Target, a DUF4085 family protein from Pseudomonadota (possibly one domain of it): MKYFTSEWWGSGCEGADGVFEKYQRYIDSVKDRLPKAALDFNANHTLHDSEVKLIVNDFQKREARLTFHGWDTAFEKKTCYRLTFSNVVLFEQCYPQADYFDTELGDLGYWEWEVVPEGIELRMLFVSSATFRLVFNDFSFKHEALQA
Starting binder, a 94-residue minibinder: SLERQIRRARYKVKQVRADAHFLKRNGSKEGIMERLKEYAEIADYLADVVRNNPDLSEEEREEFEEILEKIQEALEALLEYAYELYRKDPGRVQ

The two are predicted to dock like this:
């Protein structure tokens, strides 16, 4: 994480408006190089307070698929998001040490997109301080309402 | 266990802080009120743990009280935003 760090979140989110503004300036500077689906997702949807339900690695297709149960942007309706990452270069999962606490991942708090030499990077930060990092070349998503 | 309760309370403090950023941007009045209710219940629970557990060390008691204070601060911030949203456009649902 480069903008929404675990240390920043754990210490009280000081200067949050400045952090969000700095991140948004970066995104604006690279939006022409981001997948259209990533821009659509960020404009119309959210991963905040979502729970990871499924991770699928399809090595033959070089594809990763992640299923989240979270919320619509108004935080009124539970929503399933199915994210598909194409031509995956890297999928790194860093978990907190489980021997002191449960291996509970917790809800997703923040995520960051970045354009990198290898393609597109998405970083995710969970309330447990776990992080996921994917590097890939294309992105798509589906969403549907979850029955209560 | 008490250890699990402390960990979950700390996760909730982090959650409340993050919630304020996202609910403030796109949250509806109904969504914000639901989160306020959840956080108020957690604050009440933590207060009960402190009151009903005389065996807490001074360090443990201070830790719970700090967590409670931070949850209350985040609740006040989120409530202030919900009030401003209502005052600005009381007829609109987001």
């Amino acid at each position: 994480m480069k903008y929404f760090t675990s240390e920043w979140w754990g210490s009280g989110c000081e200067g949050a408006d400045g952090v969000f503004e700095k991140y948004q300036r970066y995104i604006d500077s690279v939006k022409d190089r981001l997948p259209k689906a990533a821009l659509d997702f960020n404009a119309n949807h959210t991963l905040h307070d979502s729970e990871v339900k499924l991770i699928v690695n399809d090595f033959q297709k070089r594809e990763a698929r992640l299923t989240f149960h979270g919320w619509d942007t108004a935080f009124e309706k539970k929503t399933c998001y199915r994210l598909t990452f194409s031509n995956v270069v890297l999928f790194e999962q860093c978990y907190p040490q489980a021997d002191y606490f449960d291996t509970e991942l917790g809800d997703l708090g923040y995520w960051e997109w970045e354009v990198v030499p290898e393609g597109i990077e998405l970083r995710m930060l969970f309330v447990s301080s776990a992080t996921f990092r994917l590097v890939f070349n294309d992105f798509s998503f589906k969403h549907e309402a979850l029955q209560a | 266990s008490l250890e699990r309760q402390i960990r979950r309370a700390r996760y909730k403090v982090k959650q409340v802080r993050a919630d304020a950023h996202f609910l403030k941007r796109n949250g509806s009045k109904e969504g914000i009120m639901e989160r306020l209710k959840e956080y108020a219940e957690i604050a009440d629970y933590l207060a009960d743990v402190v009151r009903n557990n005389p065996d807490l060390s001074e360090e443990e008691r201070e830790e719970f009280e700090e967590i409670l204070e931070k949850i209350q601060e985040a609740l006040e911030a989120l409530l202030e935003y919900a009030y401003e949203l209502y005052r600005k456009d009381p007829g609109r649902v987001q």

No binding experiment was carried out; the structures and the effects on binding described here are all computed.

The site on the target combined aromatic surface (Trp8, Trp9, Phe20, Trp71, Phe75, Tyr110) with acidic residues (Asp17, Asp49, Glu76, Asp102, Glu104). The binder met it mainly with helix 1, while the following loop and the start of helix 2 reached the target's Phe75 and Glu76. In each round, replacements were made in the best design so far, the parent.

**Round 1: Glu30Arg/Tyr86Phe**

Binder Glu30, in helix 2, lay close to the target's Glu76, a pairing of like charges. Tyr86, in helix 3, had no steady contact with the target. Together, the replacements were predicted to impair binding greatly, and the parent was kept. The model could not place the variant reliably at the site. The contacts do not explain this, since Arg30 should suit an acidic neighbor.

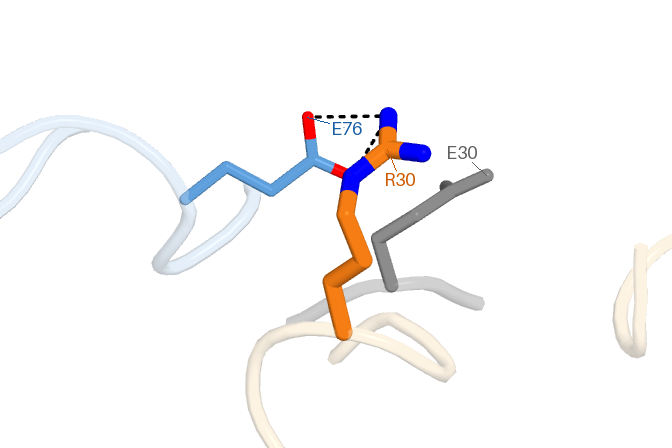
Glu30Arg near the target's Glu76, with the old side chain in gray, the new one in orange and the target residue in blue. Only one of the repeated predictions is pictured each time, with dashes for its possible hydrogen bonds; only those that persist from model to model count as bonds in the text.

**Round 2: Ala18Ser/Gly31Ala**

Binder Ala18 packed against the target's Trp9 and Tyr110 from helix 1. Gly31, in helix 2, only grazed Ala74, Phe75 and Glu76. This pair was predicted to improve binding, and both replacements were carried forward. Ser18 kept its predecessor's contacts, Ala31 now packed on Phe75, and binder Arg17 gained hydrogen bonds to the backbone of Trp9 and Gly10. The added methyl group at position 31 may have helped by covering part of Phe75, though the two changes were not separated.

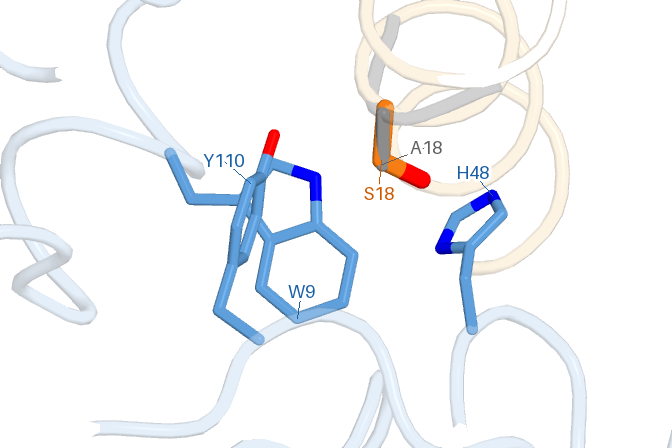
Ala18Ser beside the target's Trp9, His48 and Tyr110.

**Round 3: Lys14Arg/Ala31Lys**

Binder Lys14 was well engaged: its backbone hydrogen-bonded to the target's Trp9, and its side chain bonded to Ser129 and the backbone of Val127 while packing on Trp9 and Val127. Ala31 packed on Phe75. Changing both was predicted to impair binding greatly, so the parent stood. No trustworthy placement emerged for either new side chain. Arg14 kept the positive charge but is bulkier, and may not have fitted where Lys14 had; Lys31 could equally be to blame.

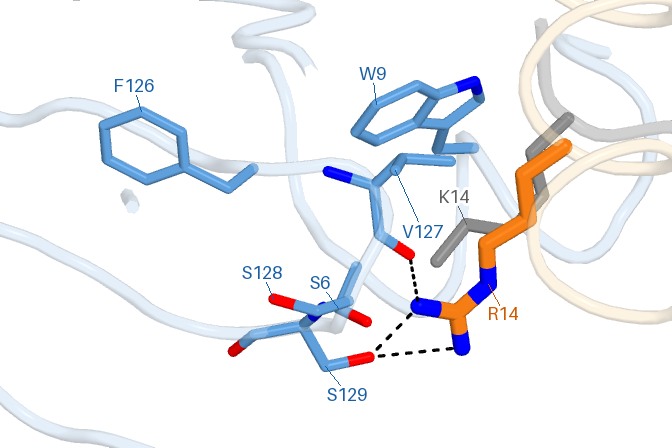
Lys14Arg among the target's Trp9, Phe126, Val127, Ser128 and Ser129.

**Round 4: Phe22Met/Glu41Gly**

Binder Phe22, in helix 1, packed on the target's Phe20, His48, Phe75, Tyr110 and Trp111. Glu41, in helix 2, had no steady contact. The combination was predicted to improve binding and became the new parent. Met22 touched fewer residues, keeping Phe20, His48 and Tyr110, while binder His21 gained packing on Tyr110 and Arg35 on Trp71. Slimmer, more flexible Met may have let these neighbors settle better, but Glu41Gly was never tested apart from it.

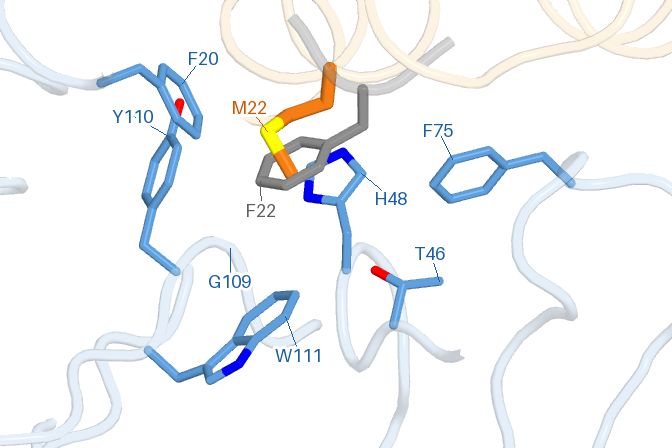
Phe22Met facing the target's Phe20, His48, Phe75, Tyr110 and Trp111.

**Round 5: Asp19Ser/Arg35Glu**

Binder Asp19 hydrogen-bonded to the target's His48, although it also sat near the like-charged Asp49. Arg35 formed a salt bridge with Asp49 and packed on Trp71. Binding was predicted to be greatly impaired, and neither replacement was kept. Ser19 bonded to Asp49 instead of His48, while Glu35 now faced Asp49 with the same charge. That reversal, from attraction to repulsion, is a likely contributor.

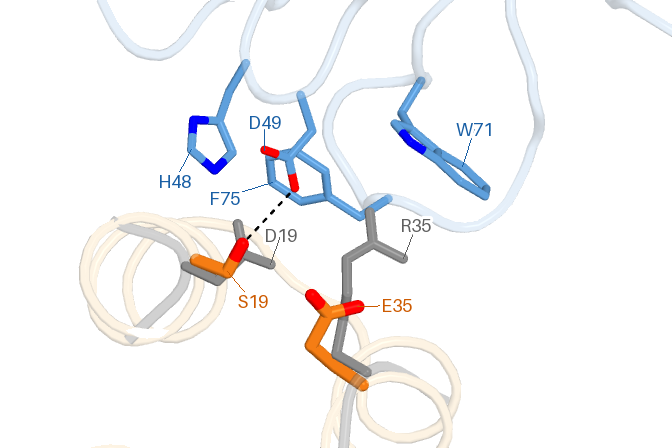
Asp19Ser and Arg35Glu near the target's His48, Asp49 and Trp71.

**Round 6: Arg4Pro/Asn26Asp**

Binder Arg4, near the start of helix 1, lightly touched the target's Asp102 and Glu104. Asn26, near that helix's end, brushed Thr73, Ala74 and Phe75. The double replacement was predicted to impair binding, leaving the parent in place. Pro4 had no steady contact and Asp26 still made only light ones; elsewhere, binder Arg25 lost its packing on Phe20 and Arg35 its packing on Trp71. Losing a positive charge near two acids may have contributed.

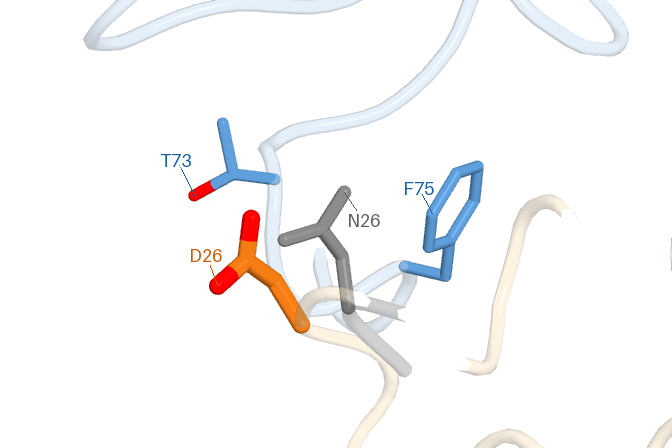
Asn26Asp near the target's Thr73 and Phe75.

**Round 7: Asp19Thr/Arg25Trp**

Binder Asp19 again supplied the hydrogen bond to the target's His48, and Arg25 packed on Phe20. With both replaced, binding was predicted to be greatly impaired, and the parent was retained. The variant had no dependable position on the target. Thr19 lacks the negative charge that Asp19 offered His48, which may have mattered, as may the bulk of Trp25.

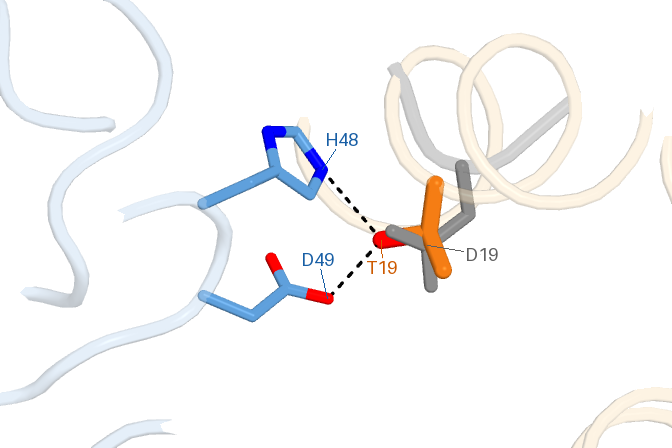
Asp19Thr beside the target's His48 and Asp49.

**Round 8: Arg7Asn/Arg35Ile**

Binder Arg7, in helix 1, formed a salt bridge with the target's Glu104, and Arg35 formed one with Asp49 while packing on Trp71. Replacing both was predicted to impair binding greatly; the parent did not change. Asn7 made only slight contact with Asp99 and Tyr100, and Ile35 had no steady partner. Neither uncharged side chain could replace a salt bridge, a probable reason for the loss.

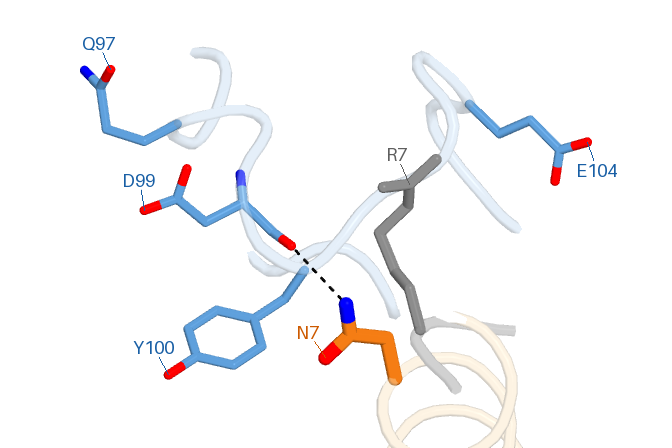
Arg7Asn near the target's Asp99, Tyr100 and Glu104.

**Round 9: Leu23Glu/Ser28Thr**

Binder Leu23, in helix 1, packed on the target's Phe75. Ser28, in the loop, shared a backbone-to-backbone hydrogen bond with Ala74 and also bonded to and packed on Glu76. The two replacements were predicted to impair binding greatly and were dropped. The model gave no firm placement for them. A charged Glu23 is poorly suited to the greasy face of Phe75, which may explain part of the result.

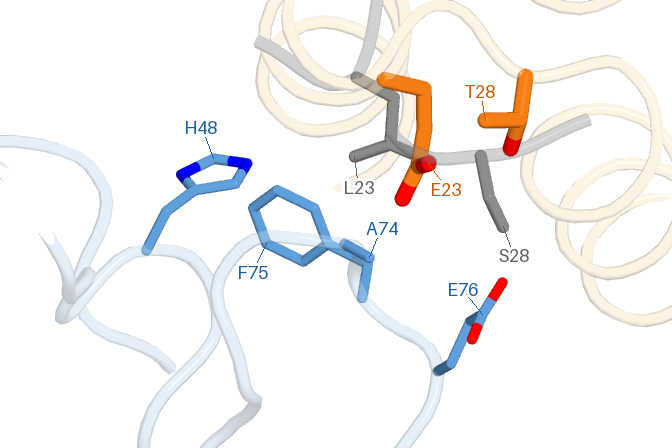
Leu23Glu and Ser28Thr, laid onto the earlier design's pose, near the target's Ala74, Phe75 and Glu76.

**Round 10: Lys14Asp/Asn26Asp**

Binder Lys14 still bonded to the target's Trp9, Val127 and Ser129, while Asn26 made only light contact around Phe75. This pair was predicted to impair binding greatly, so the parent remained. Its pose could not be modelled with confidence. Asp14 is shorter than Lys14 and carries the opposite charge, so it probably could not reproduce the same side-chain bonds.

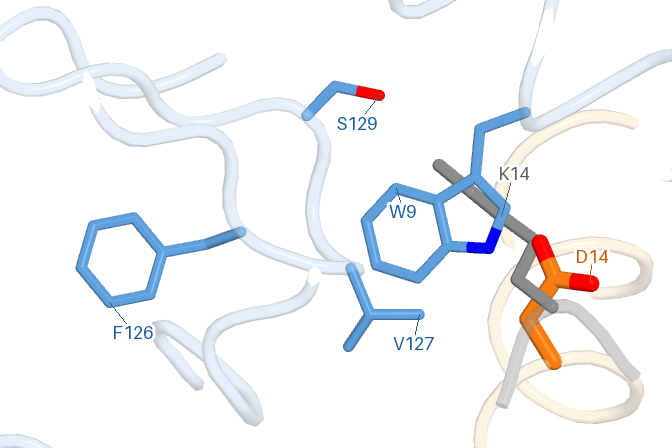
Lys14Asp near the target's Trp9, Phe126, Val127 and Ser129.

**Round 11: Arg17Val/Leu23Ile**

Binder Arg17, in helix 1, hydrogen-bonded to the backbone of the target's Gly10 and packed on Gly12. Leu23 packed on Phe75. The change was predicted to impair binding, and the parent was kept. Val17 packed on Gly12 and Cys13 without the hydrogen bond; Ile23 still packed on Phe75. Ile branches differently from Leu and may have fitted less well, but the contacts do not settle the matter.

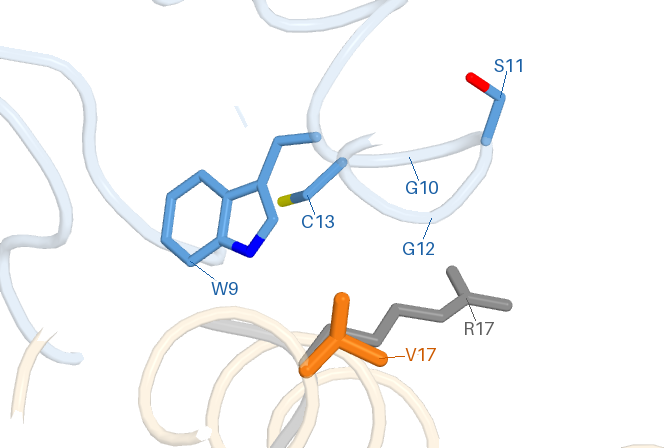
Arg17Val near the target's Gly10, Gly12 and Cys13.

**Round 12: Leu23Pro/Arg25Lys**

Binder Leu23 covered the target's Phe75, and Arg25 packed on Phe20. Here binding was predicted to be greatly impaired, and the parent was unchanged. Neither new residue could be located reliably against the target. Proline is a poor fit within a helix, so Pro23 may have disturbed helix 1; the contribution of Lys25 is unknown.

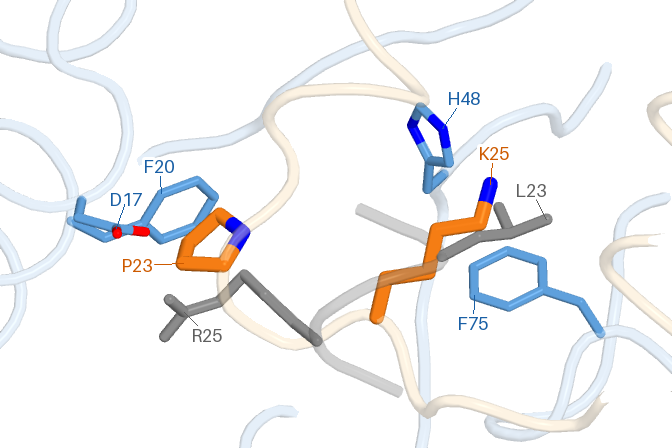
Leu23Pro and Arg25Lys, laid onto the earlier design's pose, near the target's Asp17, Phe20 and Phe75.

**Round 13: Tyr11Asn/Arg17Val**

Binder Tyr11, in helix 1, hydrogen-bonded to the backbone of the target's Glu104 and packed on Glu104, Val127 and Ser128. Arg17 bonded to the backbone of Gly10 and packed on Gly12. Binding was predicted to stay about the same, and the parent was not replaced. Asn11 packed only on Val127, and Val17 on Gly12 and Cys13. The lost contacts would suggest a penalty, so they do not explain the neutral result.

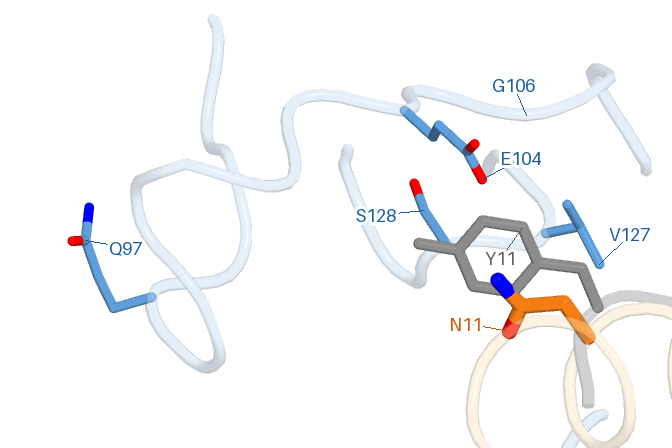
Tyr11Asn near the target's Glu104, Val127 and Ser128.

**Round 14: Leu23Ile/Arg25Leu**

Binder Leu23 packed on the target's Phe75, and Arg25 on Phe20. Exchanging both was predicted to impair binding, and the parent was kept. Ile23 held on to Phe75, but Leu25 had no steady contact. Leu25 also lacks Arg25's positive charge, a possible disadvantage at a site containing acidic Asp17.

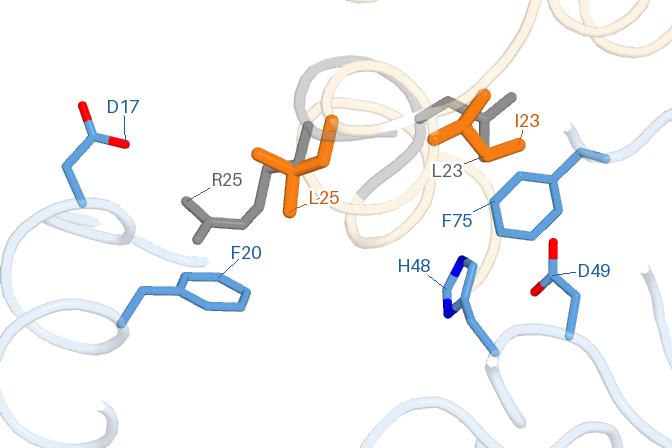
Leu23Ile and Arg25Leu near the target's Asp17, Phe20 and Phe75.

**Round 15: Leu23Thr/Gly27Val**

Binder Leu23 packed on the target's Phe75, while Gly27, in the loop after helix 1, lightly touched Thr73, Ala74 and Phe75. The pair was predicted to impair binding greatly, and neither change was adopted. The variant's placement was too uncertain to read contacts from. Thr23 is smaller and more polar than Leu23, so it may have covered Phe75 less well, though Val27 may also have been harmful.

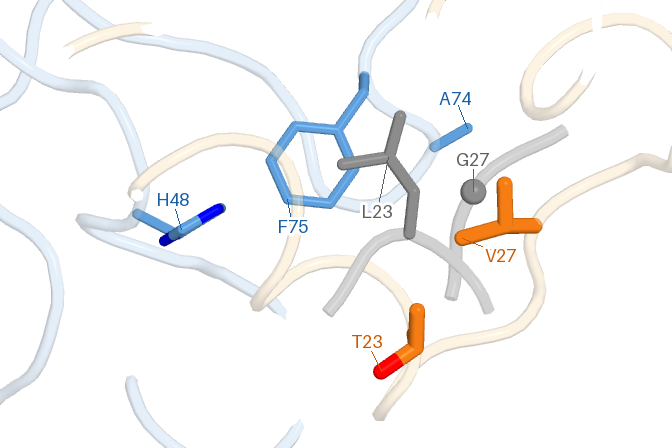
Leu23Thr and Gly27Val, laid onto the earlier design's pose, near the target's Ala74 and Phe75.

**Round 16: Ala20Val/Glu30Arg**

Binder Ala20, in helix 1, had no steady contact with the target, and Glu30 sat near the like-charged Glu76. Together, these replacements were predicted to improve binding, and both were carried forward. Val20 remained without a steady contact, and Arg30 lightly touched Glu76. Removing the like-charge pairing may have helped, but Ala20Val was not separated from it, and Glu30Arg had fared badly alongside Tyr86Phe in the starting design.

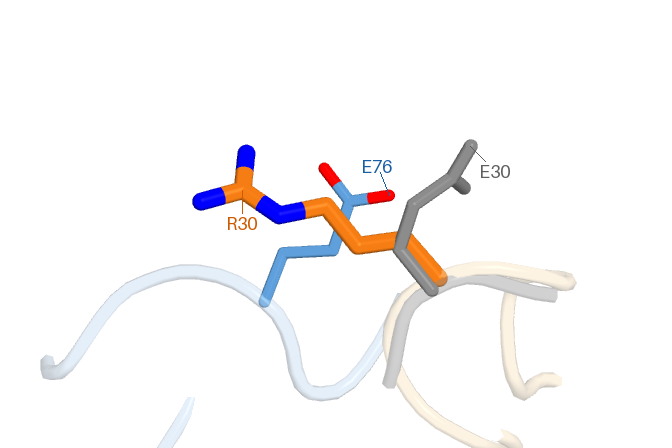
Glu30Arg near the target's Glu76.

**The final design**

The best design was the product of Round 16. It carried Ala18Ser, Ala20Val, Phe22Met, Glu30Arg, Gly31Ala and Glu41Gly, and was predicted to bind far better than the starting binder.

Final binder: SLERQIRRARYKVKQVRSDVHMLKRNGSKRAIMERLKEYAGIADYLADVVRNNPDLSEEEREEFEEILEKIQEALEALLEYAYELYRKDPGRVQ

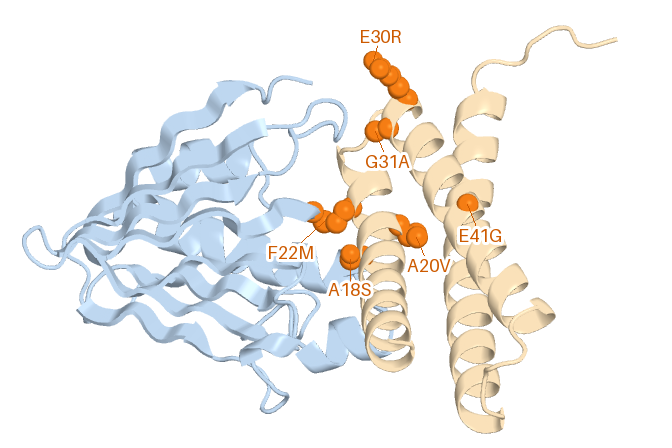
The whole final complex, with the target in pale blue, the binder in pale orange and the side chains that differ from the start as orange spheres.

**What this target wants from a binder**

The predictions favor a helix 1 that combines positive charge with a close-fitting greasy patch. Arg7 and Arg35 suit the target's acidic residues; losing both together was costly, as was giving Arg35 a negative charge alongside Asp19Ser. Lys14 is best kept, since neither Arg nor Asp served in its place, and Asp19 is favored for its bond to His48. All of these were tested only in pairs.

Against Phe75, Leu is favored at position 23: Glu, Pro, Thr and even Ile all accompanied losses. A small Ala at position 31 appears to suit the same surface, whereas Lys there came with a large loss. Met at position 22 is favored beside Phe20 and His48. Arg25 is worth keeping near Phe20 and Asp17, as every design that replaced it did worse.

Positions 11 and 17 look more tolerant, since Asn and Val there together left predicted binding about unchanged. At position 30, Arg makes sense beside Glu76, but its benefit depended on the rest of the design. The main things to avoid are negative charge facing Asp49, polar or charged side chains against Phe75, and proline within helix 1.